Predicted effects of residue swaps in a nanobody against Shewanella PilZ

The target was the type IV pilus assembly protein PilZ from Shewanella: MTTPVSASLYADLRLIDIGMELFVEIHFANGKTVQSRSSLIGYQVGRFILIEYPNKGFSEAYQHMLVNAEIVVRAMTNSGFKDIIAFKSTIFSVVNQPIRMLCISVPKTIIKKKVRDQLRVSIEQEVFIMHNDNKISAKMLDFSFTGCLLTVDAKTVNIEQGEEIHVAISINTDLSGILTGSMVKVQNIEGVLNIGVKFSDEHPQLKDNIFSYFLVSSTKKP

The starting nanobody, numbered sequentially along its chain, was: QVQLVESGGGVVQPGRSLRLSCAASGFSDKWSQLGWYRQAPGKQRELVASILVVMDITNYADSVKGRFTISRDNSKNTMYLQMNSLKPEDTAVYYCAKYTVKSGSSETYWGQGTQVTVSS

The two are predicted to dock like this:
Amino acid sequence: MTTPVSASLYADLRLIDIGMELFVEIHFANGKTVQSRSSLIGYQVGRFILIEYPNKGFSEAYQHMLVNAEIVVRAMTNSGFKDIIAFKSTIFSVVNQPIRMLCISVPKTIIKKKVRDQLRVSIEQEVFIMHNDNKISAKMLDFSFTGCLLTVDAKTVNIEQGEEIHVAISINTDLSGILTGSMVKVQNIEGVLNIGVKFSDEHPQLKDNIFSYFLVSSTKKP
Amino acid sequence: QVQLVESGGGVVQPGRSLRLSCAASGFSDKWSQLGWYRQAPGKQRELVASILVVMDITNYADSVKGRFTISRDNSKNTMYLQMNSLKPEDTAVYYCAKYTVKSGSSETYWGQGTQVTVSS
Repeated sequence: MTTPVSASLYADLRLIDIGMELFVEIHFANGKTVQSRSSLIGYQVGRFILIEYPNKGFSEAYQHMLVNAEIVVRAMTNSGFKDIIAFKSTIFSVVNQPIRMLCISVPKTIIKKKVRDQLRVSIEQEVFIMHNDNKISAKMLDFSFTGCLLTVDAKTVNIEQGEEIHVAISINTDLSGILTGSMVKVQNIEGVLNIGVKFSDEHPQLKDNIFSYFLVSSTKKP
Repeated sequence: QVQLVESGGGVVQPGRSLRLSCAASGFSDKWSQLGWYRQAPGKQRELVASILVVMDITNYADSVKGRFTISRDNSKNTMYLQMNSLKPEDTAVYYCAKYTVKSGSSETYWGQGTQVTVSS
């Protein structure tokens, strides 16, 4: 007896684009778990999915244990909404030519979660804020597309709720810029100002890049 | 009023070099980010190199690291992009840009672009 593939599963499978970066977690029969990165090579609905053999930190010592191992796959779509997709599958085979690949089963379900405007990522990022044309050290404790939470030593600034704020951030050599917003909440708690910032509509691509960086860096398991 | 004017584009063979220039006022503004962007036909505009002035930090796209160098000469009000070891995939219109933050406002300024073509 065969169970038909649902229309919603088919629609969810189409969210997996060729070349999509994948974050994989392989669960071996001996209880070991390995996390690595891959990319989507292709798929055929109802049959299989092909991904690159996981790279970096993934040793040849695991090759003989791969067939029938469970694999958890996660990706972030490149749509303007930055959805997370995740699913569990089984490794059917290892393909060695023309390149090394894993052939995995088509999952029964795909989890999809919209994250762009409804999720804050908890972080700890050193930043600078502008105060009287000088830079003042601060920490950014969460981030979303629409805002962030900052902390700063109350002794270093005299700021009020409602004022405009500018935040210089450099996450690494590839991500830097100035974020602008307004301070929608300011609380002094034991000498530390906690500042809620609502971002302006400017630089949506910079905000997307920062959000995606932290979201991907923070994900571990579905 | 800030006007950005690019120059130095052209047609070159792979492996050669070009130096782009961008003339504008205000490249010394502390709370600013200066940059070079490029747009190939049918693709979105992408950041190639930037200077975050307040932190004195430069950044490069992975595809150009080690080959391109962004710099500025405040006495000449000019920003530069030195492009070495050019490849066909570097073919694009290159734009200079300046994002500046001042009290009560922020503004992004774009140049009109200069064509760089790398072909044999």

Binding was never measured, and all structures and outcomes described here came from a predictive model.

The first mutant had asparagine in place of both Ser50 and Leu52, and leucine in place of Val54, all in CDR2. Ser50 had no stable contact, Leu52 lay against target Gly177 and Ile178, and Val54 against target Lys135. It ranked lower than the starting design. No reliable complex was predicted, possibly because a polar amide replaced Leu52's hydrophobic packing.

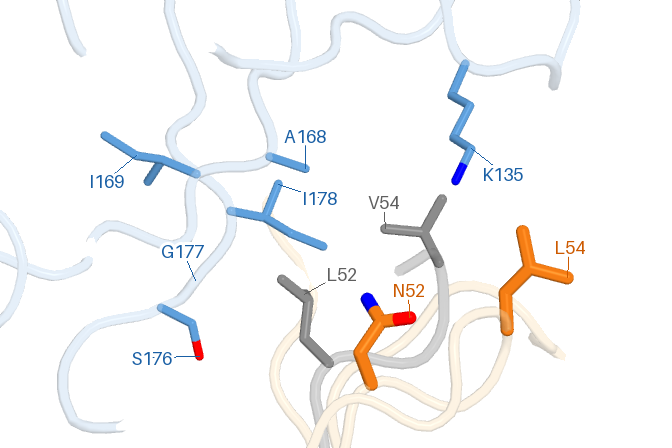
Asparagine in place of Leu52 and leucine in place of Val54, overlaid on the earlier pose, with old side chains gray, new ones orange and target residues, including Lys135 and Ile178, blue. Each close-up shows one of several predicted models, with close polar atoms joined by dashes; the text goes by what most predictions agree on, which may be fewer bonds.

Tyrosine in place of Thr58 changed a CDR2 residue that grazed target Thr173. The predicted effect was positive, making this the best design so far. Tyr58 found no stable partner, binder Trp31 gained packing with target His166, and binder Asn59 lost target Asp174. These contacts did not clearly explain the gain.

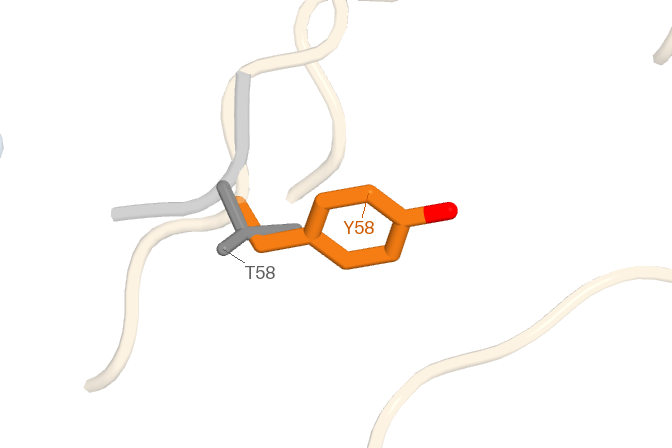
Tyrosine in place of Thr58, with no target residue near enough to draw.

The next mutant combined threonine in place of Ile57 in CDR2 with arginine in place of Ser103 and tyrosine in place of Gly104 in CDR3. Ile57 had brushed target Ser170 and Gly104 target Glu164, while Ser103 had no regular partner. It ranked higher, and all three swaps were kept. Thr57 packed against and hydrogen-bonded to target Ser170, whereas the new CDR3 residues made only marginal contacts. The added hydroxyl plausibly helped, although it was not tested alone.

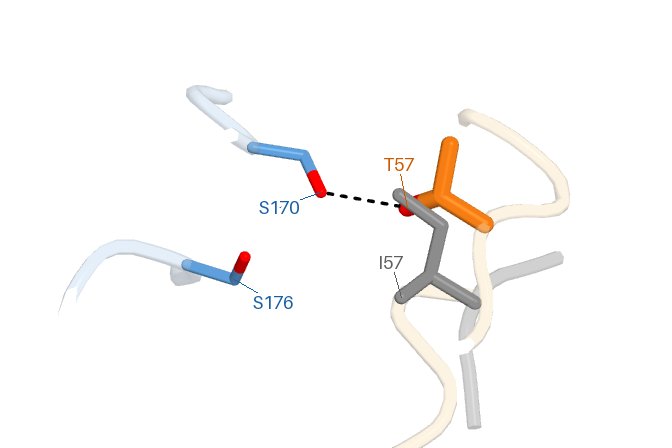
Threonine in place of Ile57, beside target Ser170 and Ser176.

Glutamate in place of Trp31 and phenylalanine in place of Ser32, in CDR1, came with leucine in place of Tyr99 in CDR3. Trp31 had covered target Ile129, Met130, Lys135, Ala168 and Ile178. Ser32 had grazed target Ile178, while Tyr99 packed against it and hydrogen-bonded to target Glu202 and His203. The predicted effect was strongly negative. The nanobody could not be placed reliably, perhaps because two aromatic contacts were removed and a charge faced a largely hydrophobic patch.

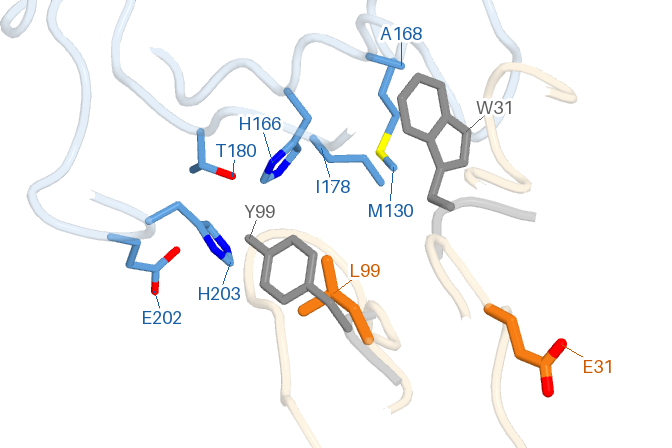
Glutamate in place of Trp31 and leucine in place of Tyr99, overlaid on the earlier pose near target Met130, Ile178 and His203.

Asparagine in place of Trp31 was tested alone, replacing the residue that covered that patch and bonded to the backbone of target Asp133. This mutant ranked far lower. Its orientation was uncertain, suggesting that the interface then depended on the large indole ring.

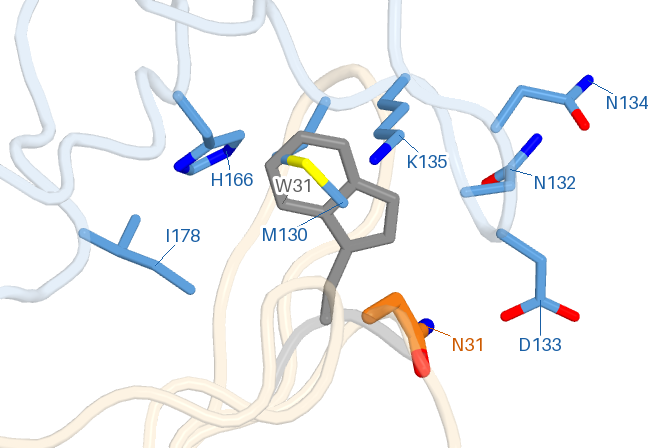
Asparagine in place of Trp31, near target Met130, Asp133 and Lys135.

Asparagine in place of Trp31 then appeared with two CDR3 swaps, tyrosine in place of Lys102 and tryptophan in place of Thr108. The Lys102 backbone had bonded to target His166, and Thr108 had lightly touched target His203. The combination ranked far higher and became the best design so far.

The nanobody shifted, with Asn31 resting against target Asn132 and Asp133. Tyr102 kept the backbone bond, and Trp108 packed against target His203 and hydrogen-bonded to Glu202. Binder Gln33 moved its hydrogen bond from the backbone of target Ser176 to that of Ile178, and the backbone of framework Leu47 reached target Gln205. Tryptophan offers both a broad surface and a hydrogen-bond donor, so Trp108 may have supported a pose that no longer needed Trp31, but its contribution was not separated from that of Tyr102.

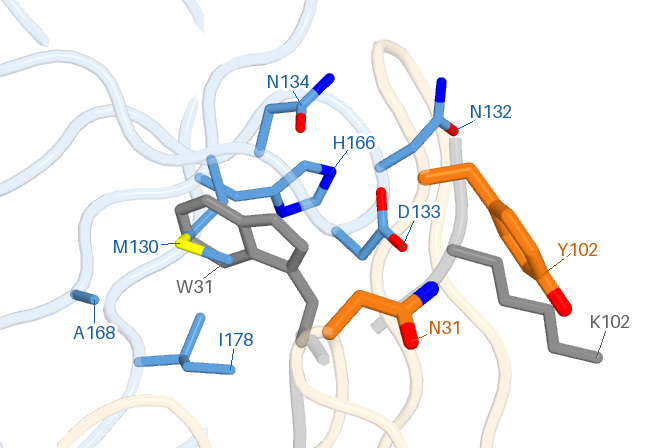
Asparagine in place of Trp31 and tyrosine in place of Lys102, near target Asn132, Asp133 and His166.

Glutamate in place of Met55 and aspartate in place of Asn59, in CDR2, accompanied phenylalanine in place of Tyr99. Met55 had lain against target Phe128 and Ser170, while Asn59 and Tyr99 hydrogen-bonded to target Asn209 and Thr180, respectively. A large negative effect was predicted. Glu55 retained the packing and added a salt bridge to target Lys135, but Asp59 and Phe99 lost their hydrogen bonds. Those losses, and the cost of taking charges out of water, may have outweighed the bridge.

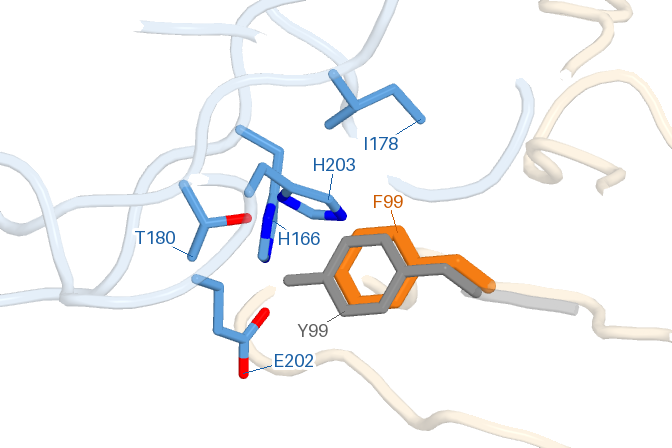
Phenylalanine in place of Tyr99, near target Ile178, Thr180 and His203.

Another mutant carried histidine in place of Tyr58, threonine in place of Val101 and phenylalanine in place of Tyr102. In the shifted pose, Tyr58 had packed against target Thr173 and formed backbone bonds with Thr173, Leu175 and Ser176. Val101 had touched target His166 and Ile178, beside Tyr102's backbone bond. The mutant ranked far lower. His58 lost its contacts with target Thr173, and binder Thr57 lost packing, while Thr101 and Phe102 kept their partners. A looser CDR2 or added polarity beside target Ile178 could have been responsible.

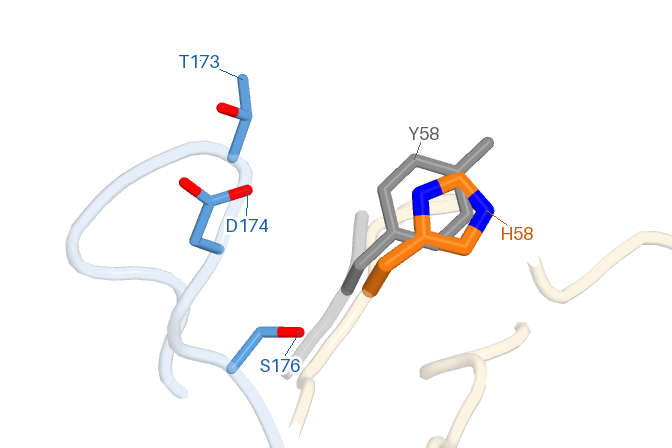
Histidine in place of Tyr58, beside target Thr173, Asp174 and Ser176.

Histidine in place of Lys30, a CDR1 residue skimming target Met130 and Asp133, was combined with asparagine in place of Tyr58 and alanine in place of Arg103. Arg103 had packed against target His131 and bonded to Asn132 and the Asn158 backbone. The predicted effect was negative. Asn58 preserved the backbone bonds, and Ala103 kept the first two contacts but lost target Asn158, suggesting that arginine's long, hydrogen-bonding side chain had been useful.

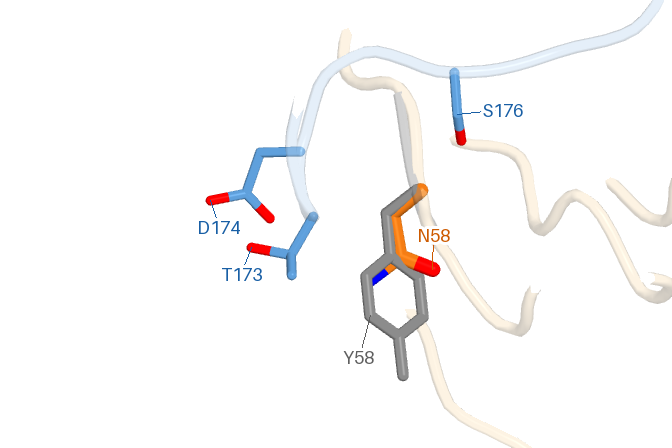
Asparagine in place of Tyr58, beside target Thr173, Asp174 and Ser176.

Valine in place of both Gln33 and Tyr99 came next, with leucine in place of Arg103. The old side chains had hydrogen-bonded to target Ile178, Thr180 and Asn158, respectively. This design ranked far lower. No dependable pose emerged, probably because none of the hydrocarbon side chains could supply those bonds.

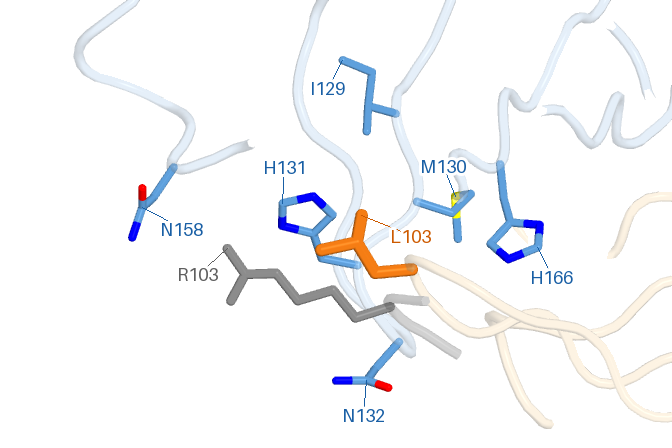
Leucine in place of Arg103, overlaid on the earlier pose near target His131, Asn132 and Asn158.

The following mutant had threonine in place of Ser50, arginine in place of Asn59 and aspartate in place of Ser106 in CDR3. Ser50 had grazed target Ser176, Asn59 had bonded to target Asn209, and Ser106 had brushed target Glu164 and His166. Its predicted effect was strongly negative, and its placement uncertain. Arginine may have been too bulky, and target Glu164 may have repelled the aspartate.

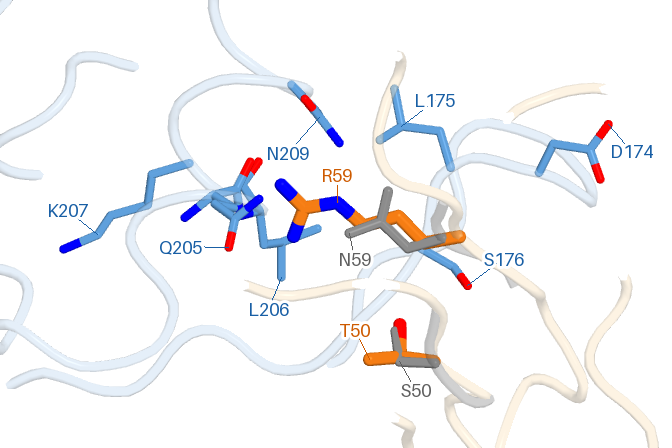
Arginine in place of Asn59 and threonine in place of Ser50, overlaid on the earlier pose near target Ser176 and Asn209.

Asparagine in place of both Thr57 and Tyr99 was joined by arginine in place of Ser106. Thr57 had hydrogen-bonded to target Ser170 and Ser176 and packed against Thr173, while Tyr99's ring lay against target His203. The mutant ranked far lower and gave no trustworthy complex. Although polar, asparagine probably reproduced neither threonine's compact fit nor tyrosine's reach.

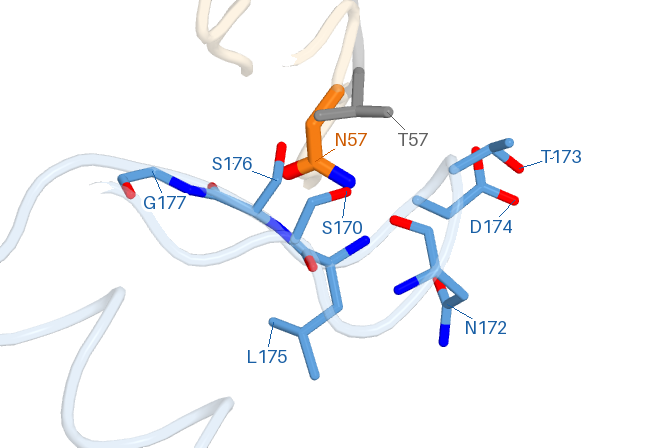
Asparagine in place of Thr57, overlaid on the earlier pose near target Ser170, Thr173 and Ser176.

Arginine in place of Ser50, beside target Ser176, was tested with asparagine in place of Tyr58 and phenylalanine in place of Tyr102. Both tyrosines had engaged the target mainly through their backbones. The prediction was strongly negative, with no settled pose. Since Asn58 and Phe102 had kept those bonds in other mutants, crowding by Arg50 was a plausible cause.

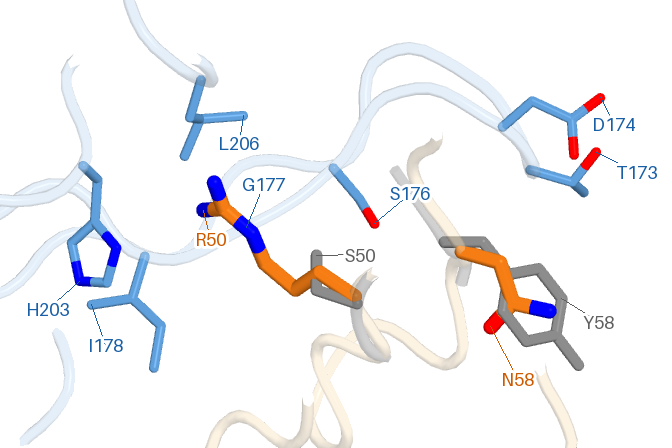
Asparagine in place of Tyr58 and arginine in place of Ser50, overlaid on the earlier pose near target Thr173, Ser176 and Ile178.

On its own, asparagine in place of Tyr58 removed the ring beside target Thr173. The ranking was essentially unchanged, and Tyr58 stayed. All the backbone bonds survived, implying that the ring was dispensable in this pose and that earlier losses with Asn58 involved the accompanying swaps.

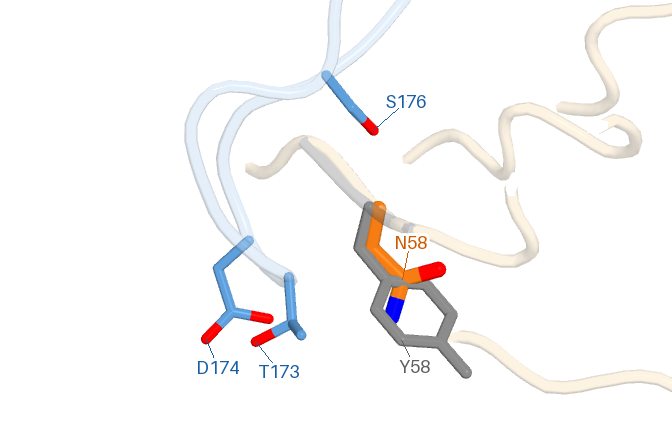
Asparagine in place of Tyr58, with target Thr173, Asp174 and Ser176.

Lysine in place of Ser105 altered a CDR3 residue whose backbone bonded to target Glu164 and His166. The predicted effect was about neutral, and the swap was not kept. Lys105 made the same bonds without adding a salt bridge, so the backbone appeared to matter most here.

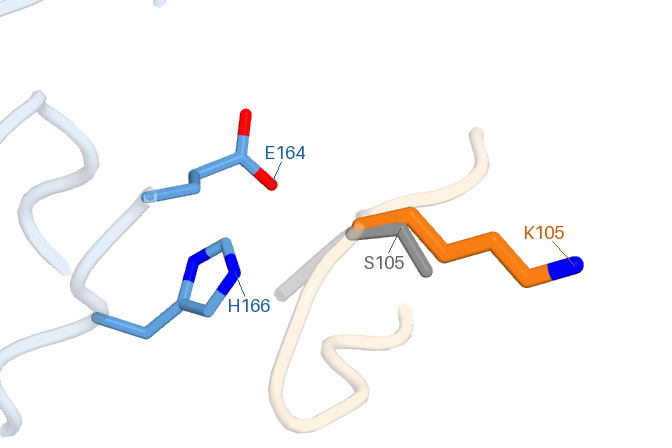
Lysine in place of Ser105, beside target Glu164 and His166.

Glutamine in place of Asn31, leucine in place of Thr57 and histidine in place of Ser105 were introduced together. Asn31 had touched target Asn132 and Asp133, Thr57 had bonded to two target serines, and Ser105 had used its backbone. The mutant ranked far lower and could not be positioned with confidence. Losing the Thr57 hydroxyl was one possible reason, though the other swaps could have contributed.

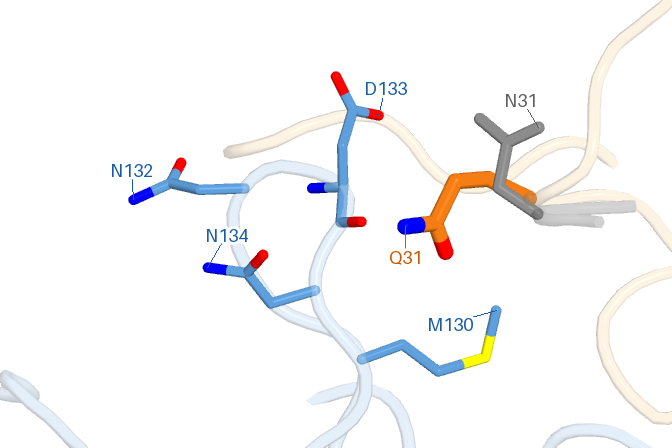
Glutamine in place of Asn31, near target Met130, Asn132 and Asp133.

Tryptophan in place of Asn59 enlarged the side chain that hydrogen-bonded to target Asn209. The predicted effect was strongly negative. Trp59 kept such a bond and added packing with target Leu175, Gln205 and Asn209, but binder Asn31 lost target Asp133 and binder Thr57 lost target Thr173. The bulky ring may have gained local contacts at the expense of the overall fit.

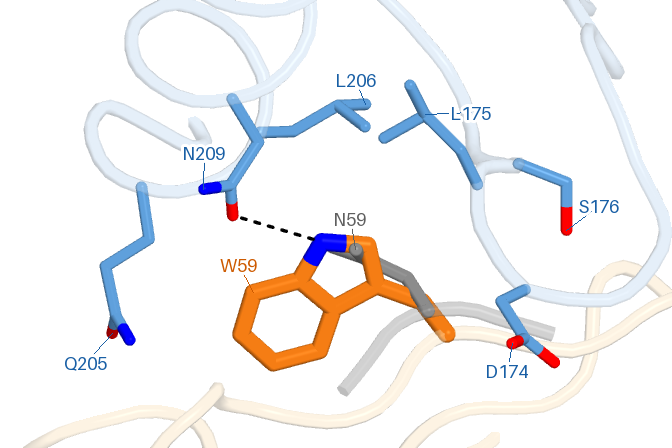
Tryptophan in place of Asn59, near target Leu175, Gln205 and Asn209.

The best design overall was the sixth mutant, carrying Asn31, Thr57, Tyr58, Tyr102, Arg103, Tyr104 and Trp108. It ranked far higher than the start and had a confidently predicted interface. Its sequence was: QVQLVESGGGVVQPGRSLRLSCAASGFSDKNSQLGWYRQAPGKQRELVASILVVMDTYNYADSVKGRFTISRDNSKNTMYLQMNSLKPEDTAVYYCAKYTVYRYSSEWYWGQGTQVTVSS

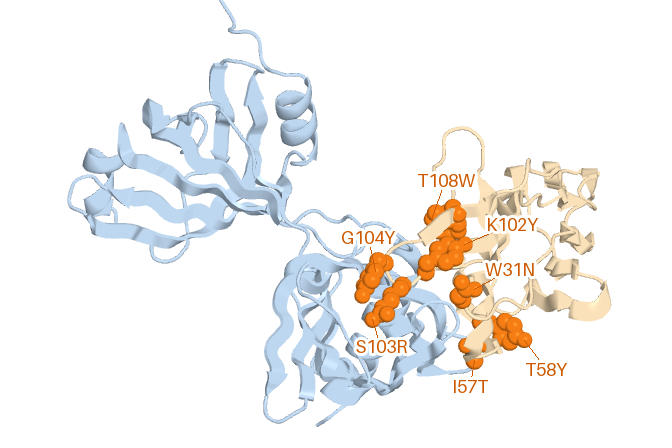
The final complex, with the target pale blue, the binder pale orange and side chains that differ from the start as orange spheres.

Overall, the predictions favored a binder with backbone hydrogen bonds from position 58 to target Thr173, Leu175 and Ser176, and from positions 102 and 105 to the target strand bearing Glu164 and His166. Around these, they favored compact polar side chains at binder positions 57 and 59, glutamine at 33, arginine at 103, and hydrophobic residues at 52, 55 and 101 facing target Phe128 or Ile178. Aromatic hydrogen-bond donors at binder positions 99 and 108 suited target Thr180, Glu202 and His203. Most of these preferences were inferred from combined swaps. The predictions disfavored bulk at binder position 59 and removal of Trp31 without the accompanying CDR3 swaps, and every combination that enlarged Ser50 or replaced Thr57 or Tyr99 ranked lower.